User: How can a small helical binder cover a site that mixes oily, aromatic side chains with many acidic ones, when burying a charge costs it its water? The target is an SRPBCC domain-containing protein from Streptococcus hyovaginalis.

Target sequence: MQSQLHQRDGYWYHRMAFQYPMSQADVWEYLTKTEKLSSWFPELEASEKAWHFVMVDFREDLPFLECLPEKKLAVQWDQAVVTFSLTEDGLVFQEKIPVSYQNEFADAIKDMVGWAVHMERLEALFNGESLPDFEPLIAKWEKYLRQESAKHVL

Starting minibinder, 93 residues: MSERAREQLRNRERIARDFHAAFVAEVDESRDIEDARRGARRAVEAIPDSGQLATLGQYKLLRHLYRAAMALIDASGDIEEVKREARRRYGGQ

The two are predicted to dock like this:
Amino acid sequence: MQSQLHQRDGYWYHRMAFQYPMSQADVWEYLTKTEKLSSWFPELEASEKAWHFVMVDFREDLPFLECLPEKKLAVQWDQAVVTFSLTEDGLVFQEKIPVSYQNEFADAIKDMVGWAVHMERLEALFNGESLPDFEPLIAKWEKYLRQESAKHVL
Amino acid sequence: MSERAREQLRNRERIARDFHAAFVAEVDESRDIEDARRGARRAVEAIPDSGQLATLGQYKLLRHLYRAAMALIDASGDIEEVKREARRRYGGQ
């Protein structure tokens, strides 16, 4: 897993990249078909124009801001935009999130940690590996991203 | 729905149940509205740390549960109404 963090115009851009042993069409189904998407993100369902976050008594729609079949998916994720770009060379994930993003429980860094953990689990899934435990990955990515973000403080 | 997806759903139901029980307990000990608000925060903090709690799904679940508890408090006129409503909605879970 490659990772780069940059700050530009009041946003964090966290870019992650990895390769997959499948076709782009197969990987696309893991982003856009509920049964495949839920295998690495169980709370999500997919329709033609959105992801849907589904809980016991709560539902949130997450619109697609861009959808180029088998090539690119950009999804509104709260105040962030997450983008998946597919090529023969691999998957590139990017999260664009306001530096000032904060709520009752999380800031921008914590949101980026969450996505980084999901991307490591997705990479493991594509390579037929056991899904890694969340706790070690959260600790790793929180340490890394807080250190990297400190280098860009204005 | 896969077996992994079913297991994650059951885990989320358990987390919601644990939060509601903690919230009711905090509210039962509360003297006023501000105590109840602090109690909702403590109920979130009382949920055991696990890999599932740090996932994007668990984060959204806990935020939803907390906001629903705060909305219950904000809709009530006094601490006794908060206690009645919390027990009615979440008691015995």

Reply: It has to fit the nonpolar surfaces while leaving charged groups either wet or paired. Every structure and binding change discussed here is a computational prediction, not a measurement. Each mutant is made from the running best, initially the starting design, and compared with it.

User: Binder Y66, in helix 3, rests against target E104 and F105. Would Y66L be a step backward?

Reply: No, the prediction is more like standing still, so the start remains the running best. Leucine touches both residues, which suggests the aromatic ring is dispensable.

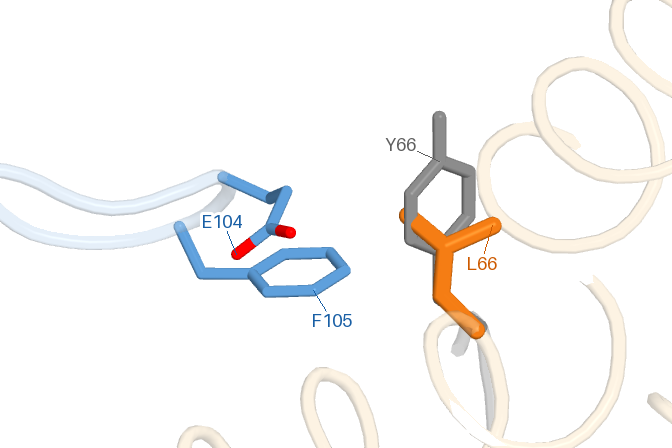
Y66L beside target E104 and F105, with the old side chain gray, the new one orange and target residues blue. The close-ups each come from a single predicted structure, whose polar contacts are dashed; the discussion ignores those that don't recur across predictions.

User: Binder loop residue A54 touches target I138. Would A54L be an affinity-maturing substitution?

Reply: No, predicted affinity stays flat, and alanine stays. Leucine only grazes I138, so its extra bulk probably buries little.

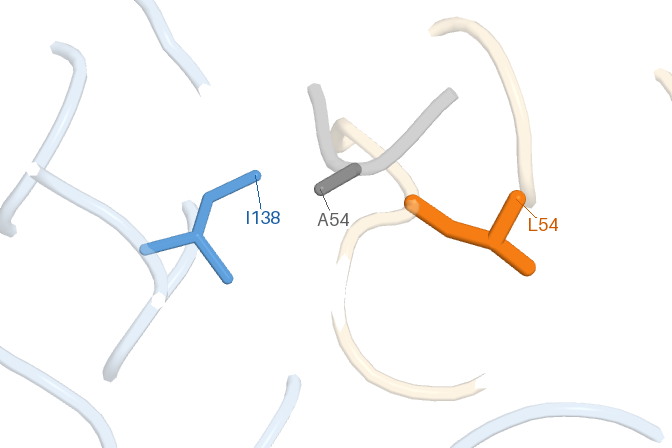
A54L beside target I138.

User: In helix 2, binder V44 lies against target F105. Would V44G make a stronger or a weaker candidate?

Reply: Stronger, by prediction, and it becomes the running best. Glycine hardly reaches F105, but binder E45 now meets that ring, and binder R63 gains a salt bridge to target E104. Removing the side chain may give this target loop room to settle.

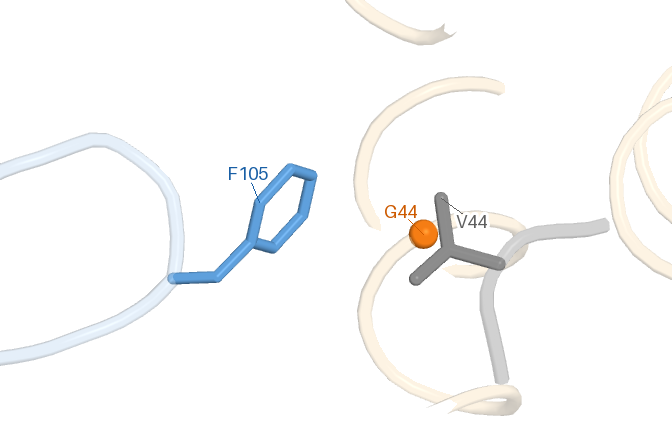
V44G beside target F105.

User: With binder G44 just brushing target F105, would G44L be a step backward?

Reply: Yes, predicted binding worsens, so glycine is kept. Leucine contacts F105, but the binder shifts and its E45 leaves the ring. As with valine, bulk here seems to get in the way.

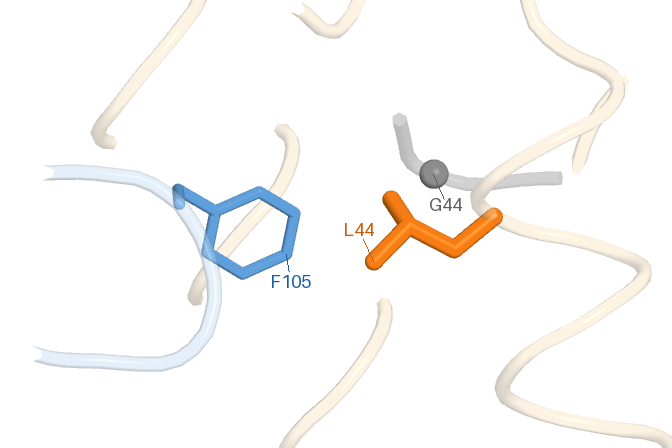
G44L beside target F105.

User: Binder Y59, in helix 3, also leans on target F105. Would Y59S mature affinity?

Reply: No, computed affinity is level, and tyrosine stays. Serine makes no lasting target contact, so the ring's packing apparently adds little here.

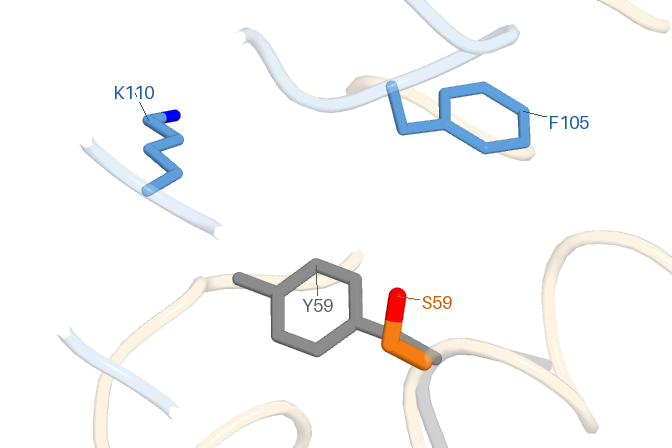
Y59S with target F105 and K110.

User: In helix 1, binder R4 only skims target P42. Would the R4E mutant be stronger or weaker?

Reply: Neither; it is predicted to be equivalent and is not carried forward. Glutamate forms a salt bridge with target R121 and touches L131. The cost of shedding water may cancel the attraction.

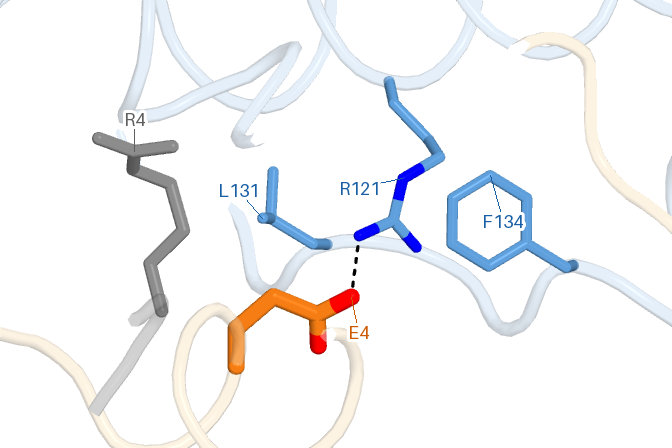
R4E with target R121, L131 and F134, the old binder overlaid on the new pose.

User: Binder R67, in helix 3, forms a salt bridge with target E104. Would R67D set the binder back?

Reply: Yes, predicted binding worsens sharply, and arginine stays. Aspartate finds no steady partner, and binder R41 and R63 also lose their links to E104. An acid near that glutamate probably repels it and unsettles the neighboring contacts.

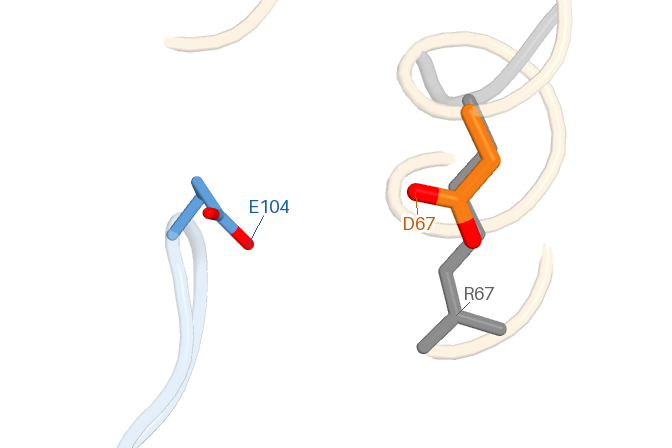
R67D beside target E104.

User: Binder L56, in helix 3, nestles among target F41, W77, G114, W115 and H118. Would L56S count as affinity-maturing?

Reply: No, it severely erodes predicted affinity, so leucine remains. Serine keeps only W77, and the binder shifts. A small polar group likely leaves this aromatic pocket underfilled.

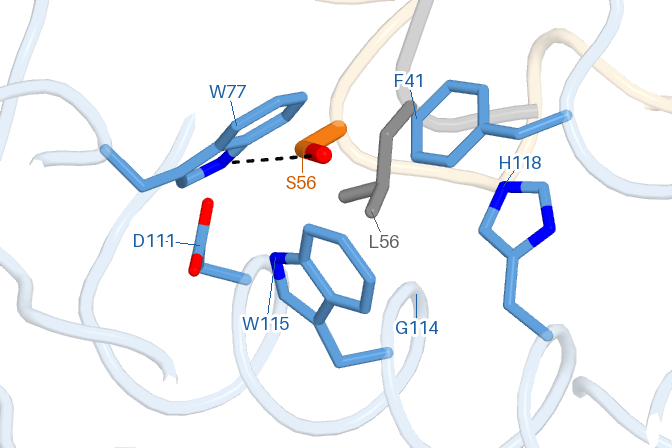
L56S among target F41, W77, D111, G114, W115 and H118.

User: Binder R4 grazes target P42, while binder A54 now rests on target F134. Would R4D/A54K be a stronger or a weaker candidate?

Reply: Stronger, the prediction says, and both substitutions enter the running best. D4 pairs with target R121 and touches L131, while K54 pairs with target E135 and lies along I138. Complementary charges plausibly help, but neither substitution appears alone, so neither can take the credit.

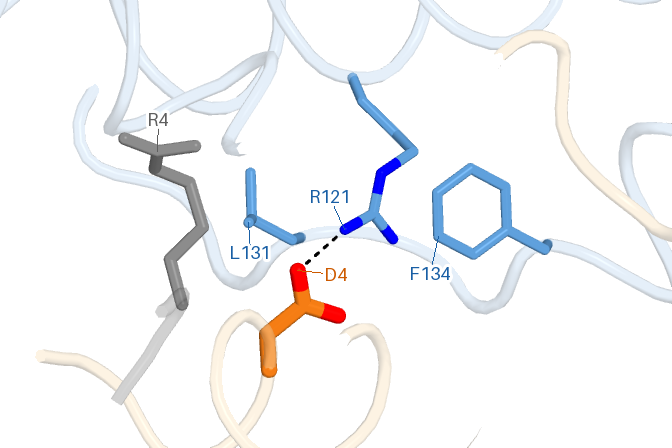
R4D with target R121, L131 and F134, the old binder overlaid on the new pose.

User: Binder Q8, in helix 1, touches target P42 and F134. Binder H64, in helix 3, hydrogen-bonds to target D57 and touches F58. Would Q8W/H64R be a step backward?

Reply: Yes, modelled binding worsens, and the pair is dropped. W8 lies against target P42, E43 and M55, and R64 against M55 and F58. The lost hydrogen bond or the bulky tryptophan could be responsible, but their effects cannot be separated.

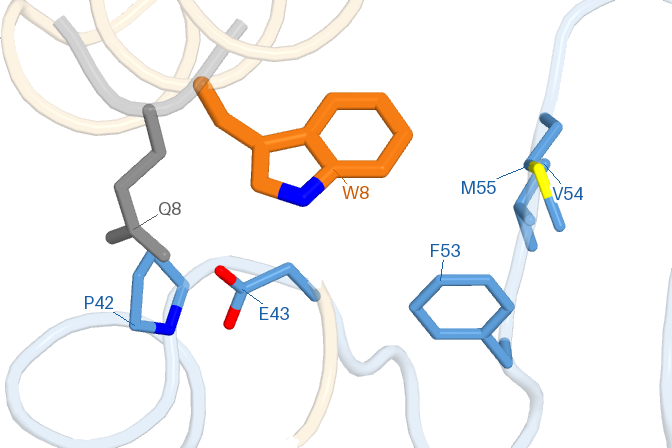
Q8W with target P42, E43, F53, V54 and M55, the old binder overlaid on the new pose.

User: In helix 3, binder L61 touches target M55, and binder R63 forms salt bridges with target D78 and E104 while touching N103. Would L61Q/R63E mature affinity?

Reply: No, expected affinity stays flat, and the running best is unchanged. Q61 still meets M55, and E63 hydrogen-bonds to N103 but sits near the like-charged D78. Binder R67 also loses its bridge to E104. The contacts do not explain why this costs so little.

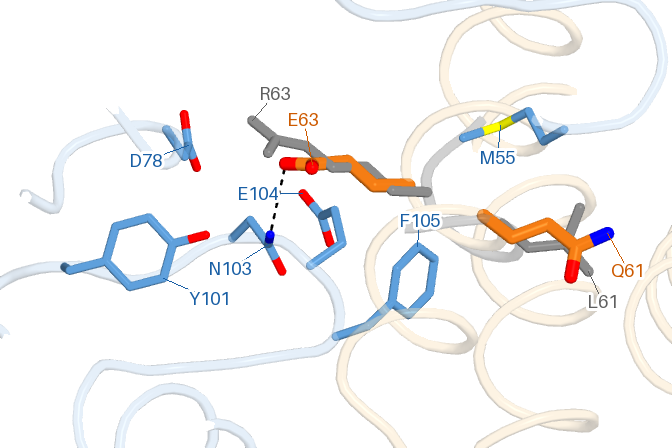
L61Q/R63E with target M55, D78, Y101, N103, E104 and F105.

User: Binder L56 now touches target D111 as well as F41, W77, G114, W115 and H118. Would the L56D mutant be stronger or weaker?

Reply: Far weaker, by prediction, so leucine is retained. Aspartate hydrogen-bonds to W115, but loses F41 and H118 and lies close to D111. Burying a carboxylate beside another acid probably costs much more than hydrogen bonding repays.

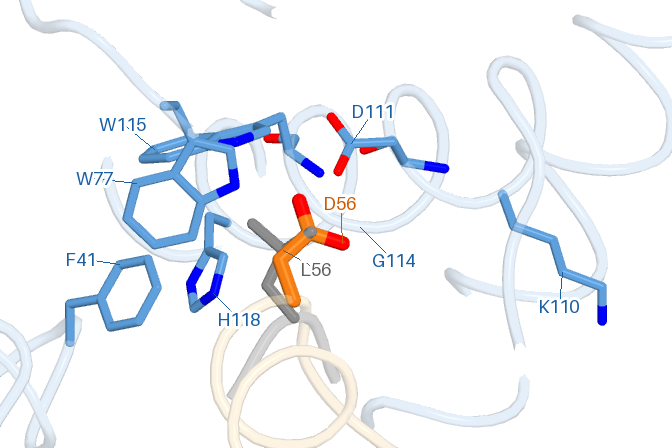
L56D among target F41, W77, K110, D111, G114, W115 and H118.

User: Binder Q8 contacts target P42 and F134, and binder loop residue T55 also meets F134. Would Q8R/T55S be a step backward?

Reply: Yes, computed binding worsens, and neither is kept. R8 retains its neighbors, adding a salt bridge to target E43 and a hydrogen bond to H118, but it approaches the positive R121. S55 still touches F134. Either charge repulsion or the loss of threonine's methyl group might outweigh the gains.

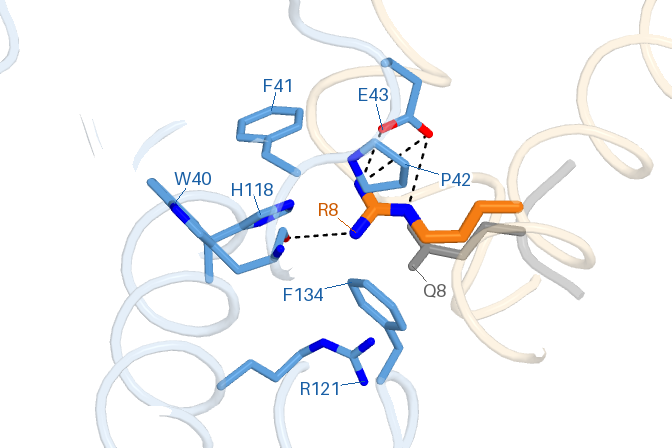
Q8R with target P42, E43, H118, R121 and F134.

User: Binder P48, in helix 2, has no persistent target contact. Would P48L be affinity-maturing?

Reply: Yes, it matures predicted affinity and joins the running best. Leucine reaches target F105, while binder Y59 gives up that ring. Position 48 may offer a better approach for nonpolar packing than position 44, and replacing proline could also steady the helix.

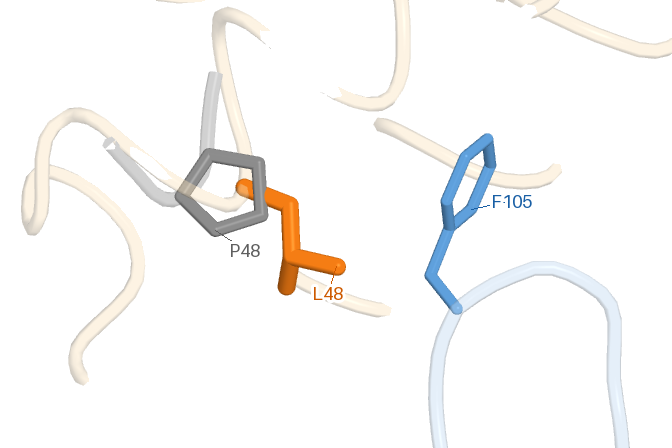
P48L beside target F105.

User: Binder R12, in helix 1, currently lies against target M55. Would R12N make a stronger or a weaker candidate?

Reply: Stronger, it seems from the prediction, making this the running best. Asparagine hydrogen-bonds to target E43. A short amide may make a polar contact with less loss of freedom than a long, flexible arginine.

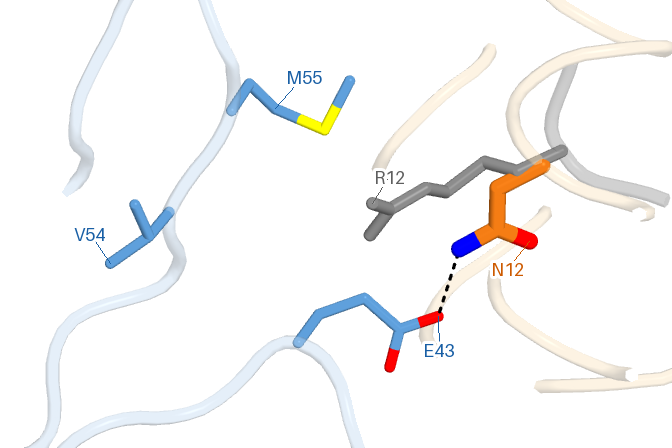
R12N with target E43, V54 and M55.

User: Binder T55 sits against target F134. Would T55Y be a step backward?

Reply: Yes, a large one in predicted binding, so threonine stays. Tyrosine touches target H118 as well as F134, but binder K54 loses target I138 and binder Y59 loses target A106. The ring may be too big for this spot beside the pocket.

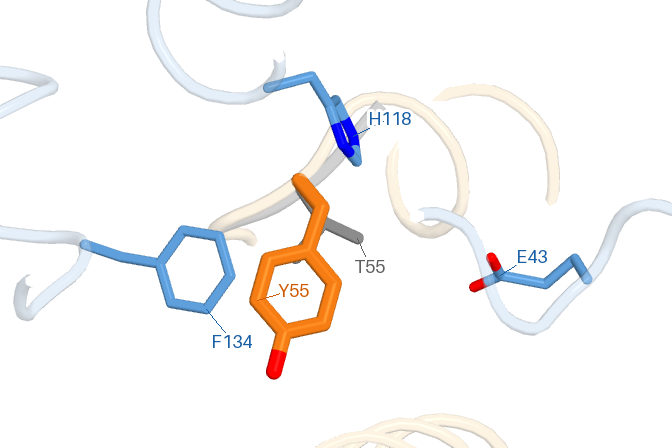
T55Y with target E43, H118 and F134.

User: Binder L56 is enclosed by target F41, W77, G114, W115 and H118. Would L56I mature affinity?

Reply: No, modelled affinity holds steady, and leucine is kept. Isoleucine occupies the same pocket, trading H118 for D111. Set beside serine and aspartate, this suggests that nonpolar bulk matters more than exact branching.

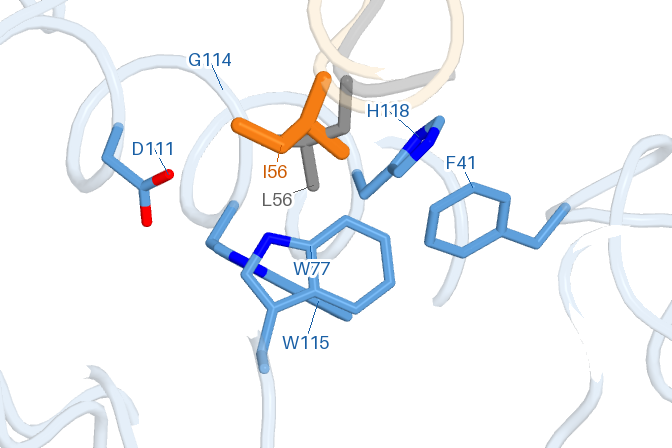
L56I among target F41, W77, D111, G114, W115 and H118.

User: Which design comes out best overall?

Reply: The one carrying R4D/R12N/V44G/P48L/A54K, which is predicted to bind far better than the start, with a confidently modelled interface.

Its sequence: MSEDAREQLRNNERIARDFHAAFVAEVDESRDIEDARRGARRAGEAILDSGQLKTLGQYKLLRHLYRAAMALIDASGDIEEVKREARRRYGGQ

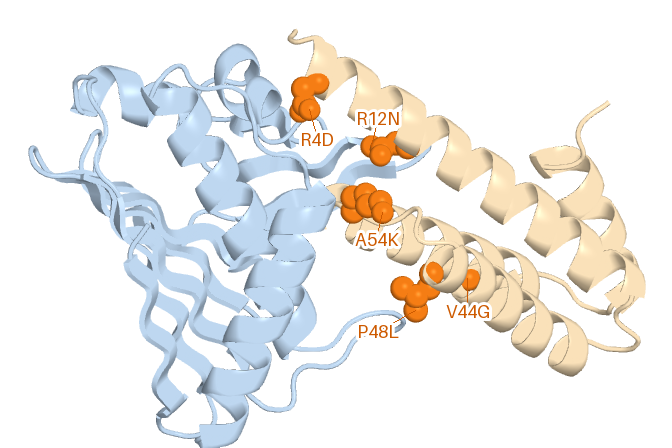
The whole final complex, with the target pale blue, the binder pale orange and side chains that differ from the start as orange spheres.

User: What does this target want from a binder?

Reply: The predictions favor leucine or isoleucine at binder position 56, filling the pocket lined by target F41, W77 and W115. They also favor arginine over an acid at binder position 67, facing target E104. Around target F105, they prefer glycine at binder position 44 and leucine at 48, while the tyrosines at 59 and 66 each tolerate a replacement.

Elsewhere on the binder, they favor a compact threonine at 55 against target F134, and asparagine at 12 beside target E43. Aspartate at 4 and lysine at 54 are favored as a pair, opposite target R121 and E135.

They disfavor serine or aspartate at 56, aspartate at 67, tyrosine at 55 and bulk at 44, along with the combinations Q8W/H64R and Q8R/T55S. Extra contacts appear to help only where the side chain's size and charge suit its surroundings.